Nanobody design against a Saprospirales 2'-5' RNA ligase

The target is the 2'-5' RNA ligase from Saprospirales: MPQKRIQLSLFVDESASSSIESIRATFNPAQYVLIPAHVTLCREDELEQIDQVIQNLQRLNQDSITIDFGPVIRFSEGKGVLIPAIGPNESFQQLRANILQGIIENPRLPEPHITLMHPRNATCTDEIFAQIAQYSLPRKITFKKISLIEQEIGMKWCILDEFHL

The starting nanobody, numbered sequentially along its chain, is: EVQLVESGGGLVQAGGFLRLSCELRGSTSGIYVMAWFRQAPGKEREFVAGMLIRMRYAEFVKGRFTISRDNAKSTVYLQMSSLKPEDTAIYFCARMDIVRDWYRAELYQYWGRGTQVTVSS

This is the structural model for those sequences.
Amino acid sequence: MPQKRIQLSLFVDESASSSIESIRATFNPAQYVLIPAHVTLCREDELEQIDQVIQNLQRLNQDSITIDFGPVIRFSEGKGVLIPAIGPNESFQQLRANILQGIIENPRLPEPHITLMHPRNATCTDEIFAQIAQYSLPRKITFKKISLIEQEIGMKWCILDEFHL
Amino acid sequence: EVQLVESGGGLVQAGGFLRLSCELRGSTSGIYVMAWFRQAPGKEREFVAGMLIRMRYAEFVKGRFTISRDNAKSTVYLQMSSLKPEDTAIYFCARMDIVRDWYRAELYQYWGRGTQVTVSS
Repeated sequence: MPQKRIQLSLFVDESASSSIESIRATFNPAQYVLIPAHVTLCREDELEQIDQVIQNLQRLNQDSITIDFGPVIRFSEGKGVLIPAIGPNESFQQLRANILQGIIENPRLPEPHITLMHPRNATCTDEIFAQIAQYSLPRKITFKKISLIEQEIGMKWCILDEFHL
Repeated sequence: EVQLVESGGGLVQAGGFLRLSCELRGSTSGIYVMAWFRQAPGKEREFVAGMLIRMRYAEFVKGRFTISRDNAKSTVYLQMSSLKPEDTAIYFCARMDIVRDWYRAELYQYWGRGTQVTVSS
């Protein structure tokens, strides 16, 4: 049977996503067709106790979160491109801690980001990066829902359910 | 092997309340929708309420019913209030493991035997 994986994701709302999706469609179409632009909230290895995760999500009493973003940067030996969050990201880290309460005692503190070119299936060049840097990208994005998503490896990610912040 | 066992049905007067229970036996962990459907005589089963992370209700519920879950008891409830004669039906608990359109009864893999709710005028 094909292996499936589960994540929690913050999808970029359509009102904020136009230029982000233009970049992804142009420079990383292989990833663009699998999943919309997003910030990964929790990865599959953090969600093994899924029943408790769902319970924690149902009990959340937290407002939407706003993330400030900086200029695009390259990563993975320059092959990848992402939009990094800036600042302390306390609301993001607190949201993660609330979801993982009773599951992981000291959860990772990842920096939120939006991947524009994933090195698995795209390769940035100096010319491509110069083109991306000329796009006008949102500096601040508000996320109003958490999506529970599932992928059969190699296929589109499906949204199974959502929680509204 | 998943089994769903309903209880709590009965005869009530219009305006009354009932709480239906659905005990989940067998594998109870994982990602799935739990739902209540109902079937009146001569009609098809229709969605009443469901839950995964969020709770969803059919339009005819209009705030009168509440779905909930007690994980410690592996039990899903349907709290019914302001009952009307047109709520008379067999109520079924159902579970959908391949999550798609919650309202489509044919997409549910597991069903209970049902519990009769009769609302007299």

All structures and binding changes here are computational predictions, not experimental observations.

1. The binder receives Thr28→His in CDR1 and Trp102→Phe in CDR3. Thr28 only grazes target Asp51, while Trp102 rests against target Asp161. The variant is predicted to bind much more weakly than the starting design, which remains the parent sequence. No reliable complex emerges, and neither substitution can be blamed individually.

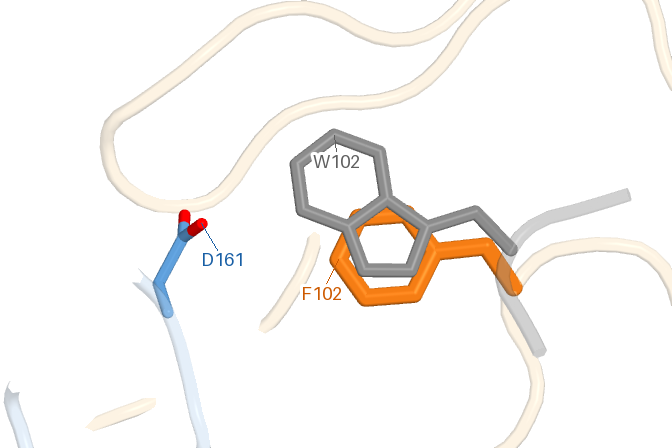
Binder Trp102→Phe is shown beside target Asp161, with the old side chain gray, the new one orange and target residues blue. Only one of the repeated predictions is pictured each time, with dashes for its possible hydrogen bonds; some don't hold up in repeat predictions, and the text doesn't count them.

2. Ser29→His and Trp102→Lys replace a serine that brushes target Asp51 and the tryptophan lying against target Asp161. This is a better predicted binder and becomes the parent sequence. His29 packs against Asp51 and hydrogen-bonds to it, and Lys102 hydrogen-bonds to the backbone of target Leu160, although binder Arg54 loses its salt bridge to Asp161. Hydrogen-bond donors plausibly suit these acidic surroundings, but the two contributions cannot be separated.

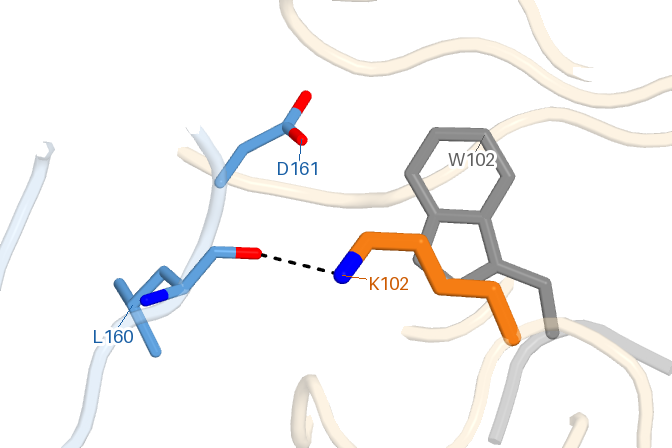
Binder Trp102→Lys is shown with target Leu160 and Asp161.

3. Leu52→Gln and Arg54→Lys both alter CDR2. Leu52 lies against target Leu160 and Asp161 and makes a backbone hydrogen bond to target Gln58, while Arg54 makes one to Asp161. The result is a far poorer predicted binder, with no dependable placement on the target. A polar amide may be ill suited to leucine's packing role, though the lysine could also contribute.

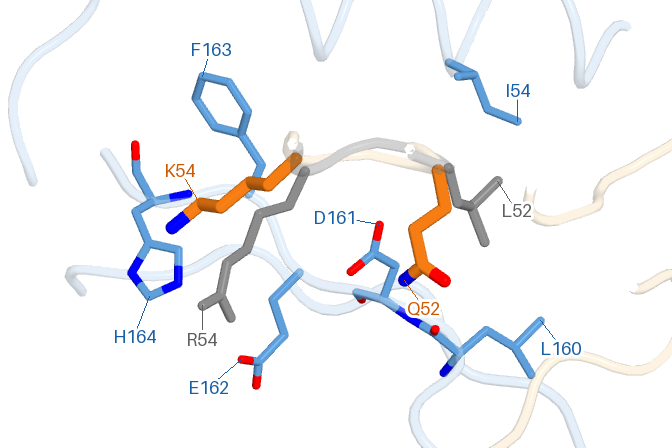
Binder Leu52→Gln and Arg54→Lys are overlaid on the parent's pose, near target Ile54 and Leu160 through His164.

4. Val99→Tyr enlarges a CDR3 residue that touches target Leu160. The variant is predicted to bind far more weakly. Its position on the target is uncertain, but one reasonable inference is that a large aromatic ring does not fit where the compact valine sits.

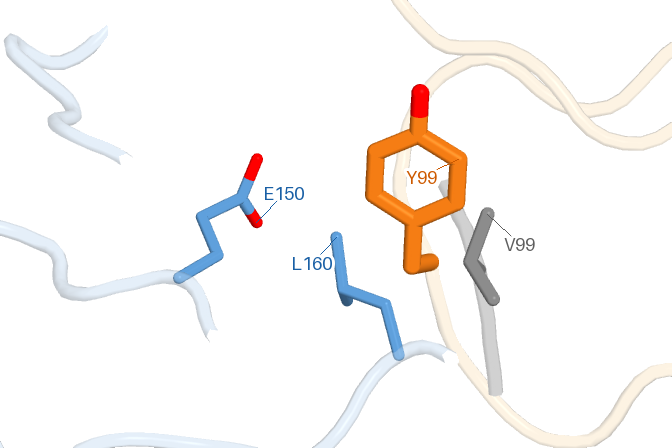
Binder Val99→Tyr is shown with target Glu150 and Leu160.

5. Ile53→Thr changes a CDR2 residue nestled among target Ile54, Leu57, Leu148, Asp161 and Phe163, with a backbone hydrogen bond to Asp161. This makes a much poorer predicted binder, without a trustworthy binding geometry. Threonine keeps the branched shape but is shorter, and probably brings a hydroxyl into a largely hydrophobic pocket.

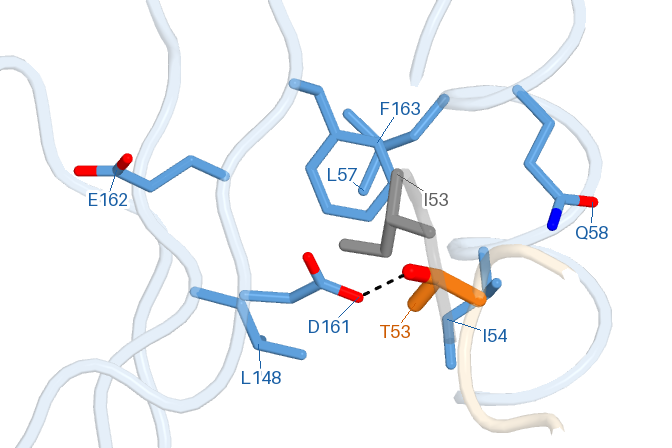
Binder Ile53→Thr is shown among target Ile54, Leu57, Leu148, Asp161 and Phe163.

6. Leu52→Phe is paired with Arg56→Tyr. The leucine contacts target Leu160 and Asp161, and the arginine forms a salt bridge with Asp161. The variant is predicted to bind more weakly than the parent sequence. Phe52 additionally reaches target Ile54 and Leu148, Tyr56 hydrogen-bonds to Asp161, and binder Arg54 regains its salt bridge and touches target Glu162. Binder Ile31, however, loses contact with Leu148. That loss or the missing Arg56 charge may outweigh the new contacts.

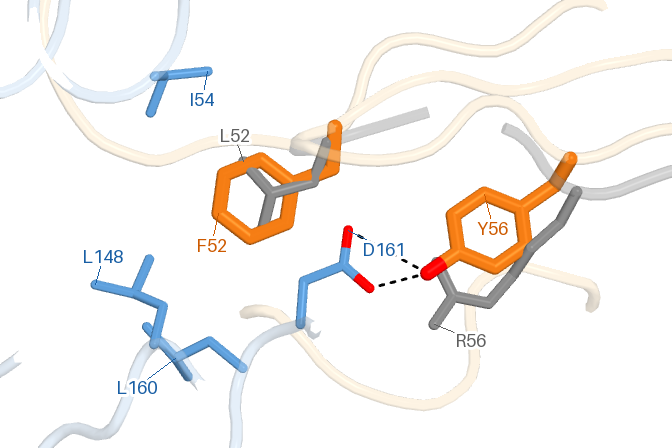
Binder Leu52→Phe and Arg56→Tyr are shown with target Ile54, Leu148, Leu160 and Asp161.

7. Arg54→Leu replaces a residue whose contact in the parent sequence is a backbone hydrogen bond to target Asp161. A poorer predicted binder results. The bond persists, Leu54 meets target His164, and binder Lys102 gains packing against Asp161. These contacts do not explain the decline.

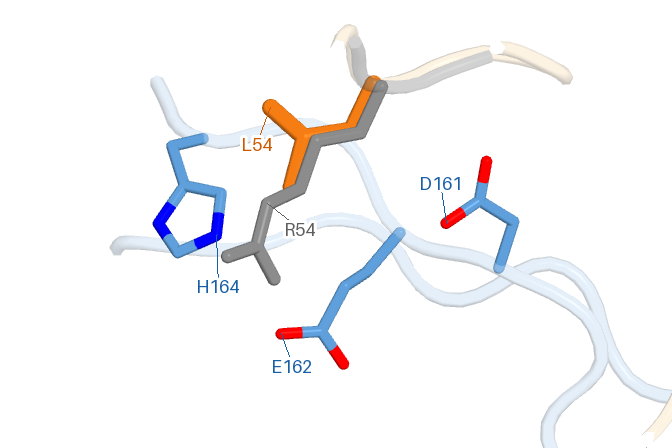
Binder Arg54→Leu is shown with target Asp161, Glu162 and His164.

8. Ile53→Ser puts a small polar residue in place of the isoleucine that contacts target Ile54, Leu57, Leu148 and Phe163. The variant is predicted to bind much more weakly and cannot be placed with confidence. As with threonine, the likely cause is the loss of nonpolar bulk from this pocket.

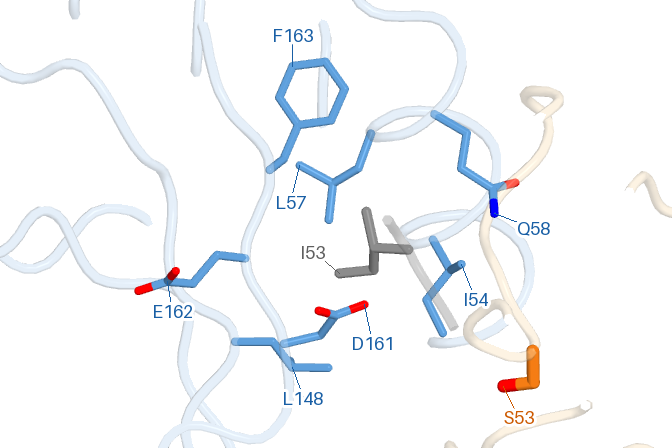
Binder Ile53→Ser is overlaid on the parent's pose, among target Ile54, Leu57, Leu148, Asp161 and Phe163.

9. Leu52→Met swaps the leucine beside target Leu160 and Asp161 for an unbranched hydrophobic residue. This is a poorer predicted binder. Met52 keeps both contacts and the backbone hydrogen bond to target Gln58, but binder Ile31 again loses touch with target Leu148. The shape of residue 52 may therefore influence how the neighbouring CDR1 loop packs.

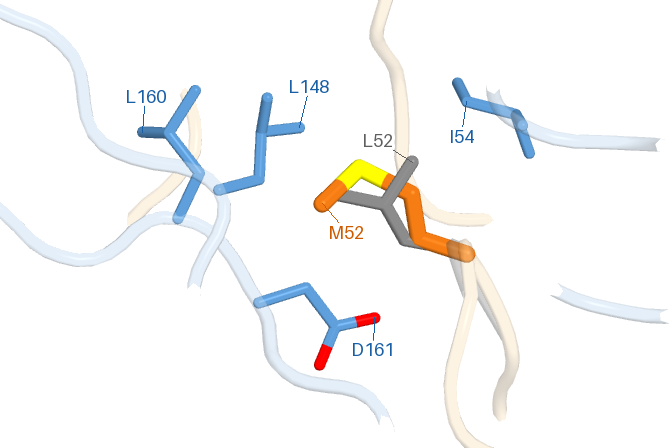
Binder Leu52→Met is shown with target Ile54, Leu148, Leu160 and Asp161.

10. Leu52→Ile moves the branch point of the same side chain, which rests on target Leu160 and Asp161. The variant is predicted to bind far more weakly, and its bound arrangement is unresolved. Since size and hydrophobicity hardly change, branching next to the backbone probably disturbs the fit or the loop's conformation.

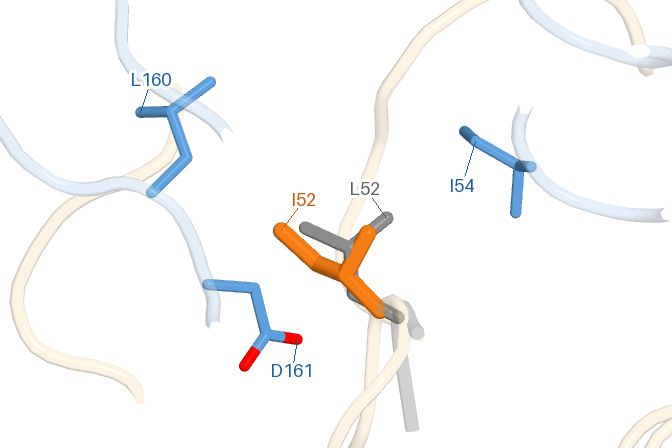
Binder Leu52→Ile is shown with target Ile54, Leu160 and Asp161.

11. Arg54→Gly removes the side chain from a residue that makes a backbone hydrogen bond to target Asp161. The variant is predicted to bind more tightly and becomes the parent sequence, carrying His29 and Lys102 with it. Gly54 keeps the bond, and its neighbours gain contacts: binder Met51 with target Gln58, binder Leu52 with target Leu148, and binder Ile53 with target Glu162. Glycine's small size or backbone freedom may let CDR2 settle in a way that arginine and leucine do not.

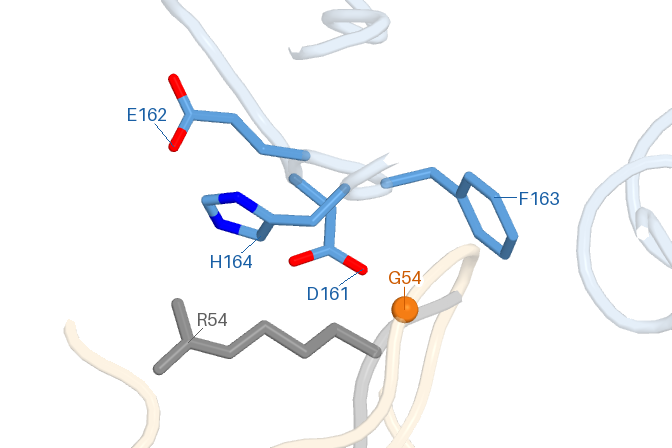
Binder Arg54→Gly is shown with target Asp161, Glu162, Phe163 and His164.

12. His29→Ser and Lys102→Trp restore two starting residues while keeping Gly54. In the parent sequence, His29 packs against and hydrogen-bonds to target Asp51, while Lys102 bonds to the backbone of target Leu160 and now forms a salt bridge with target Asp161. The reversion gives a far poorer predicted binder. Ser29 scarcely reaches Asp51, Trp102 simply leans on Asp161, and the CDR2 contacts gained with Gly54 disappear. This suggests that the closer CDR2 fit depends on His29, Lys102 or both.

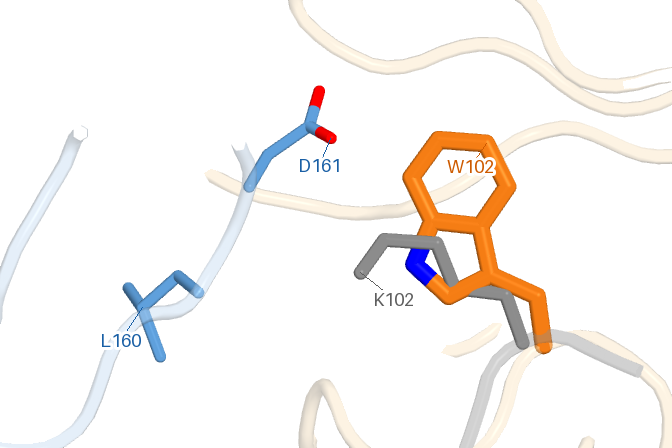
Binder Lys102→Trp is shown with target Leu160 and Asp161.

13. His29→Asn and Leu52→Tyr replace the histidine bonded to target Asp51 and the leucine now lying against target Leu148 and Asp161. The variant is predicted to bind much more weakly, with no credible complex to inspect. Asparagine may not reproduce the ring's packing, or tyrosine may be too bulky; the pairing leaves this open.

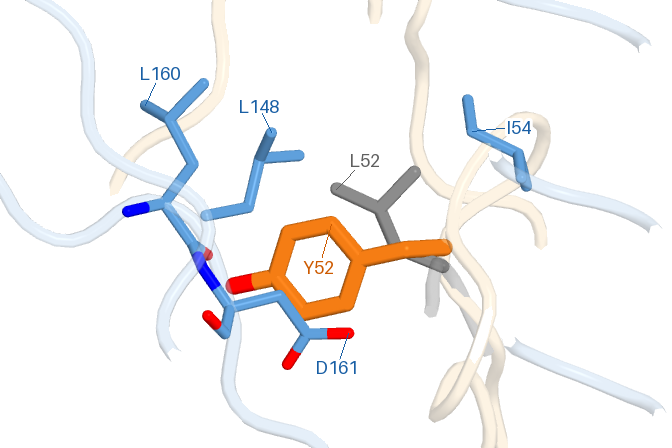
Binder Leu52→Tyr is overlaid on the parent's pose, with target Ile54, Leu148, Leu160 and Asp161.

14. Gly30→Asp is combined with Val99→Tyr. Gly30 makes a backbone hydrogen bond to target Asp51, and Val99 touches target Leu160. This is a much poorer predicted binder whose placement is unreliable. A new carboxylate could repel Asp51, but Tyr99 alone has a similar effect in variant 4, so the cost of Asp30 is unknown.

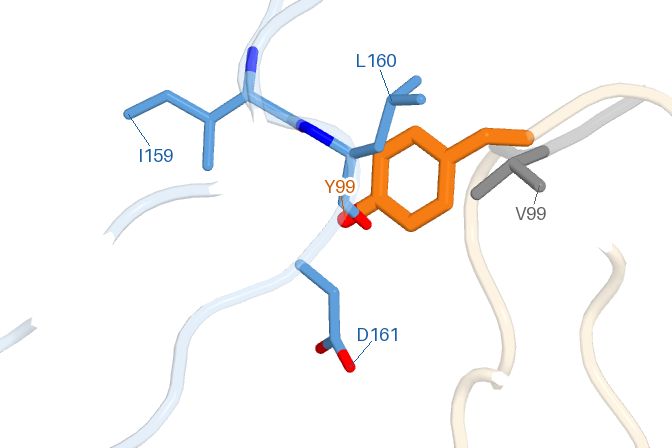
Binder Val99→Tyr is overlaid on the parent's pose, with target Ile159, Leu160 and Asp161.

15. His29→Phe exchanges the ring that packs against and hydrogen-bonds to target Asp51 for a nonpolar one. The variant is predicted to bind far more weakly and yields no well-defined complex. Phenylalanine's side chain cannot make that hydrogen bond, which suggests that a ring alone is not enough beside this carboxylate.

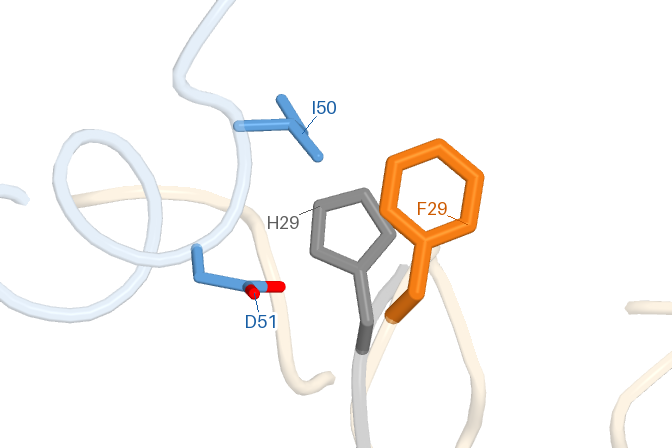
Binder His29→Phe is overlaid on the parent's pose, with target Ile50 and Asp51.

16. Lys102→Glu reverses the charge of the residue that pairs with target Asp161 and bonds to the backbone of target Leu160. The outcome is a far poorer predicted binder with no convincing bound position. Glutamate probably repels Asp161, and it cannot replace lysine as a hydrogen-bond donor.

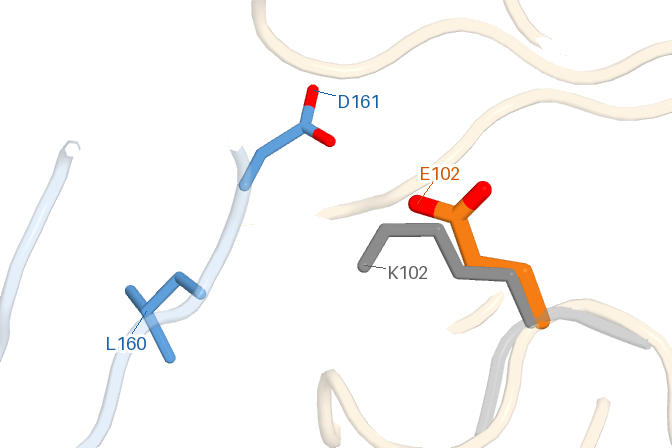
Binder Lys102→Glu is overlaid on the parent's pose, with target Leu160 and Asp161.

The best design is variant 11, which carries Ser29→His, Arg54→Gly and Trp102→Lys. It is a far better predicted binder than the starting nanobody, and its interface is modelled with confidence. Its sequence is: EVQLVESGGGLVQAGGFLRLSCELRGSTHGIYVMAWFRQAPGKEREFVAGMLIGMRYAEFVKGRFTISRDNAKSTVYLQMSSLKPEDTAIYFCARMDIVRDKYRAELYQYWGRGTQVTVSS

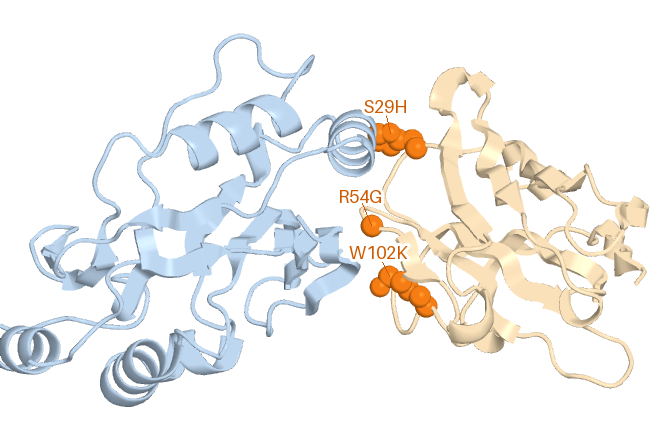
The whole final complex is shown with the target pale blue, the binder pale orange and the side chains that differ from the start as orange spheres.

Against this target, the predictions favor closely fitted hydrophobic packing flanked by polar partners for two aspartates. Binder Ile53 fills the pocket lined by target Ile54, Leu57, Leu148 and Phe163. Beside it, leucine is preferred at binder position 52, even over methionine or isoleucine, and glycine is the best residue tried at 54. All three make backbone hydrogen bonds, to target Gln58 or Asp161.

The favored polar partners are binder His29 and the Gly30 backbone for target Asp51, and the positively charged binder Arg56 and Lys102 for target Asp161. Compact binder Val99 covers target Leu160. Other modelled contacts remain untested by substitution: binder Ile31 with target Ile6 and Ile50, binder Met51 and Met55 with target Gln58, and binder framework Asn71 with target Gln55.

In the binder, the predictions argue against small polar residues at 53, a changed shape at 52, leucine at 54, tyrosine at 99, a nonpolar ring at 29 and a negative charge at 102.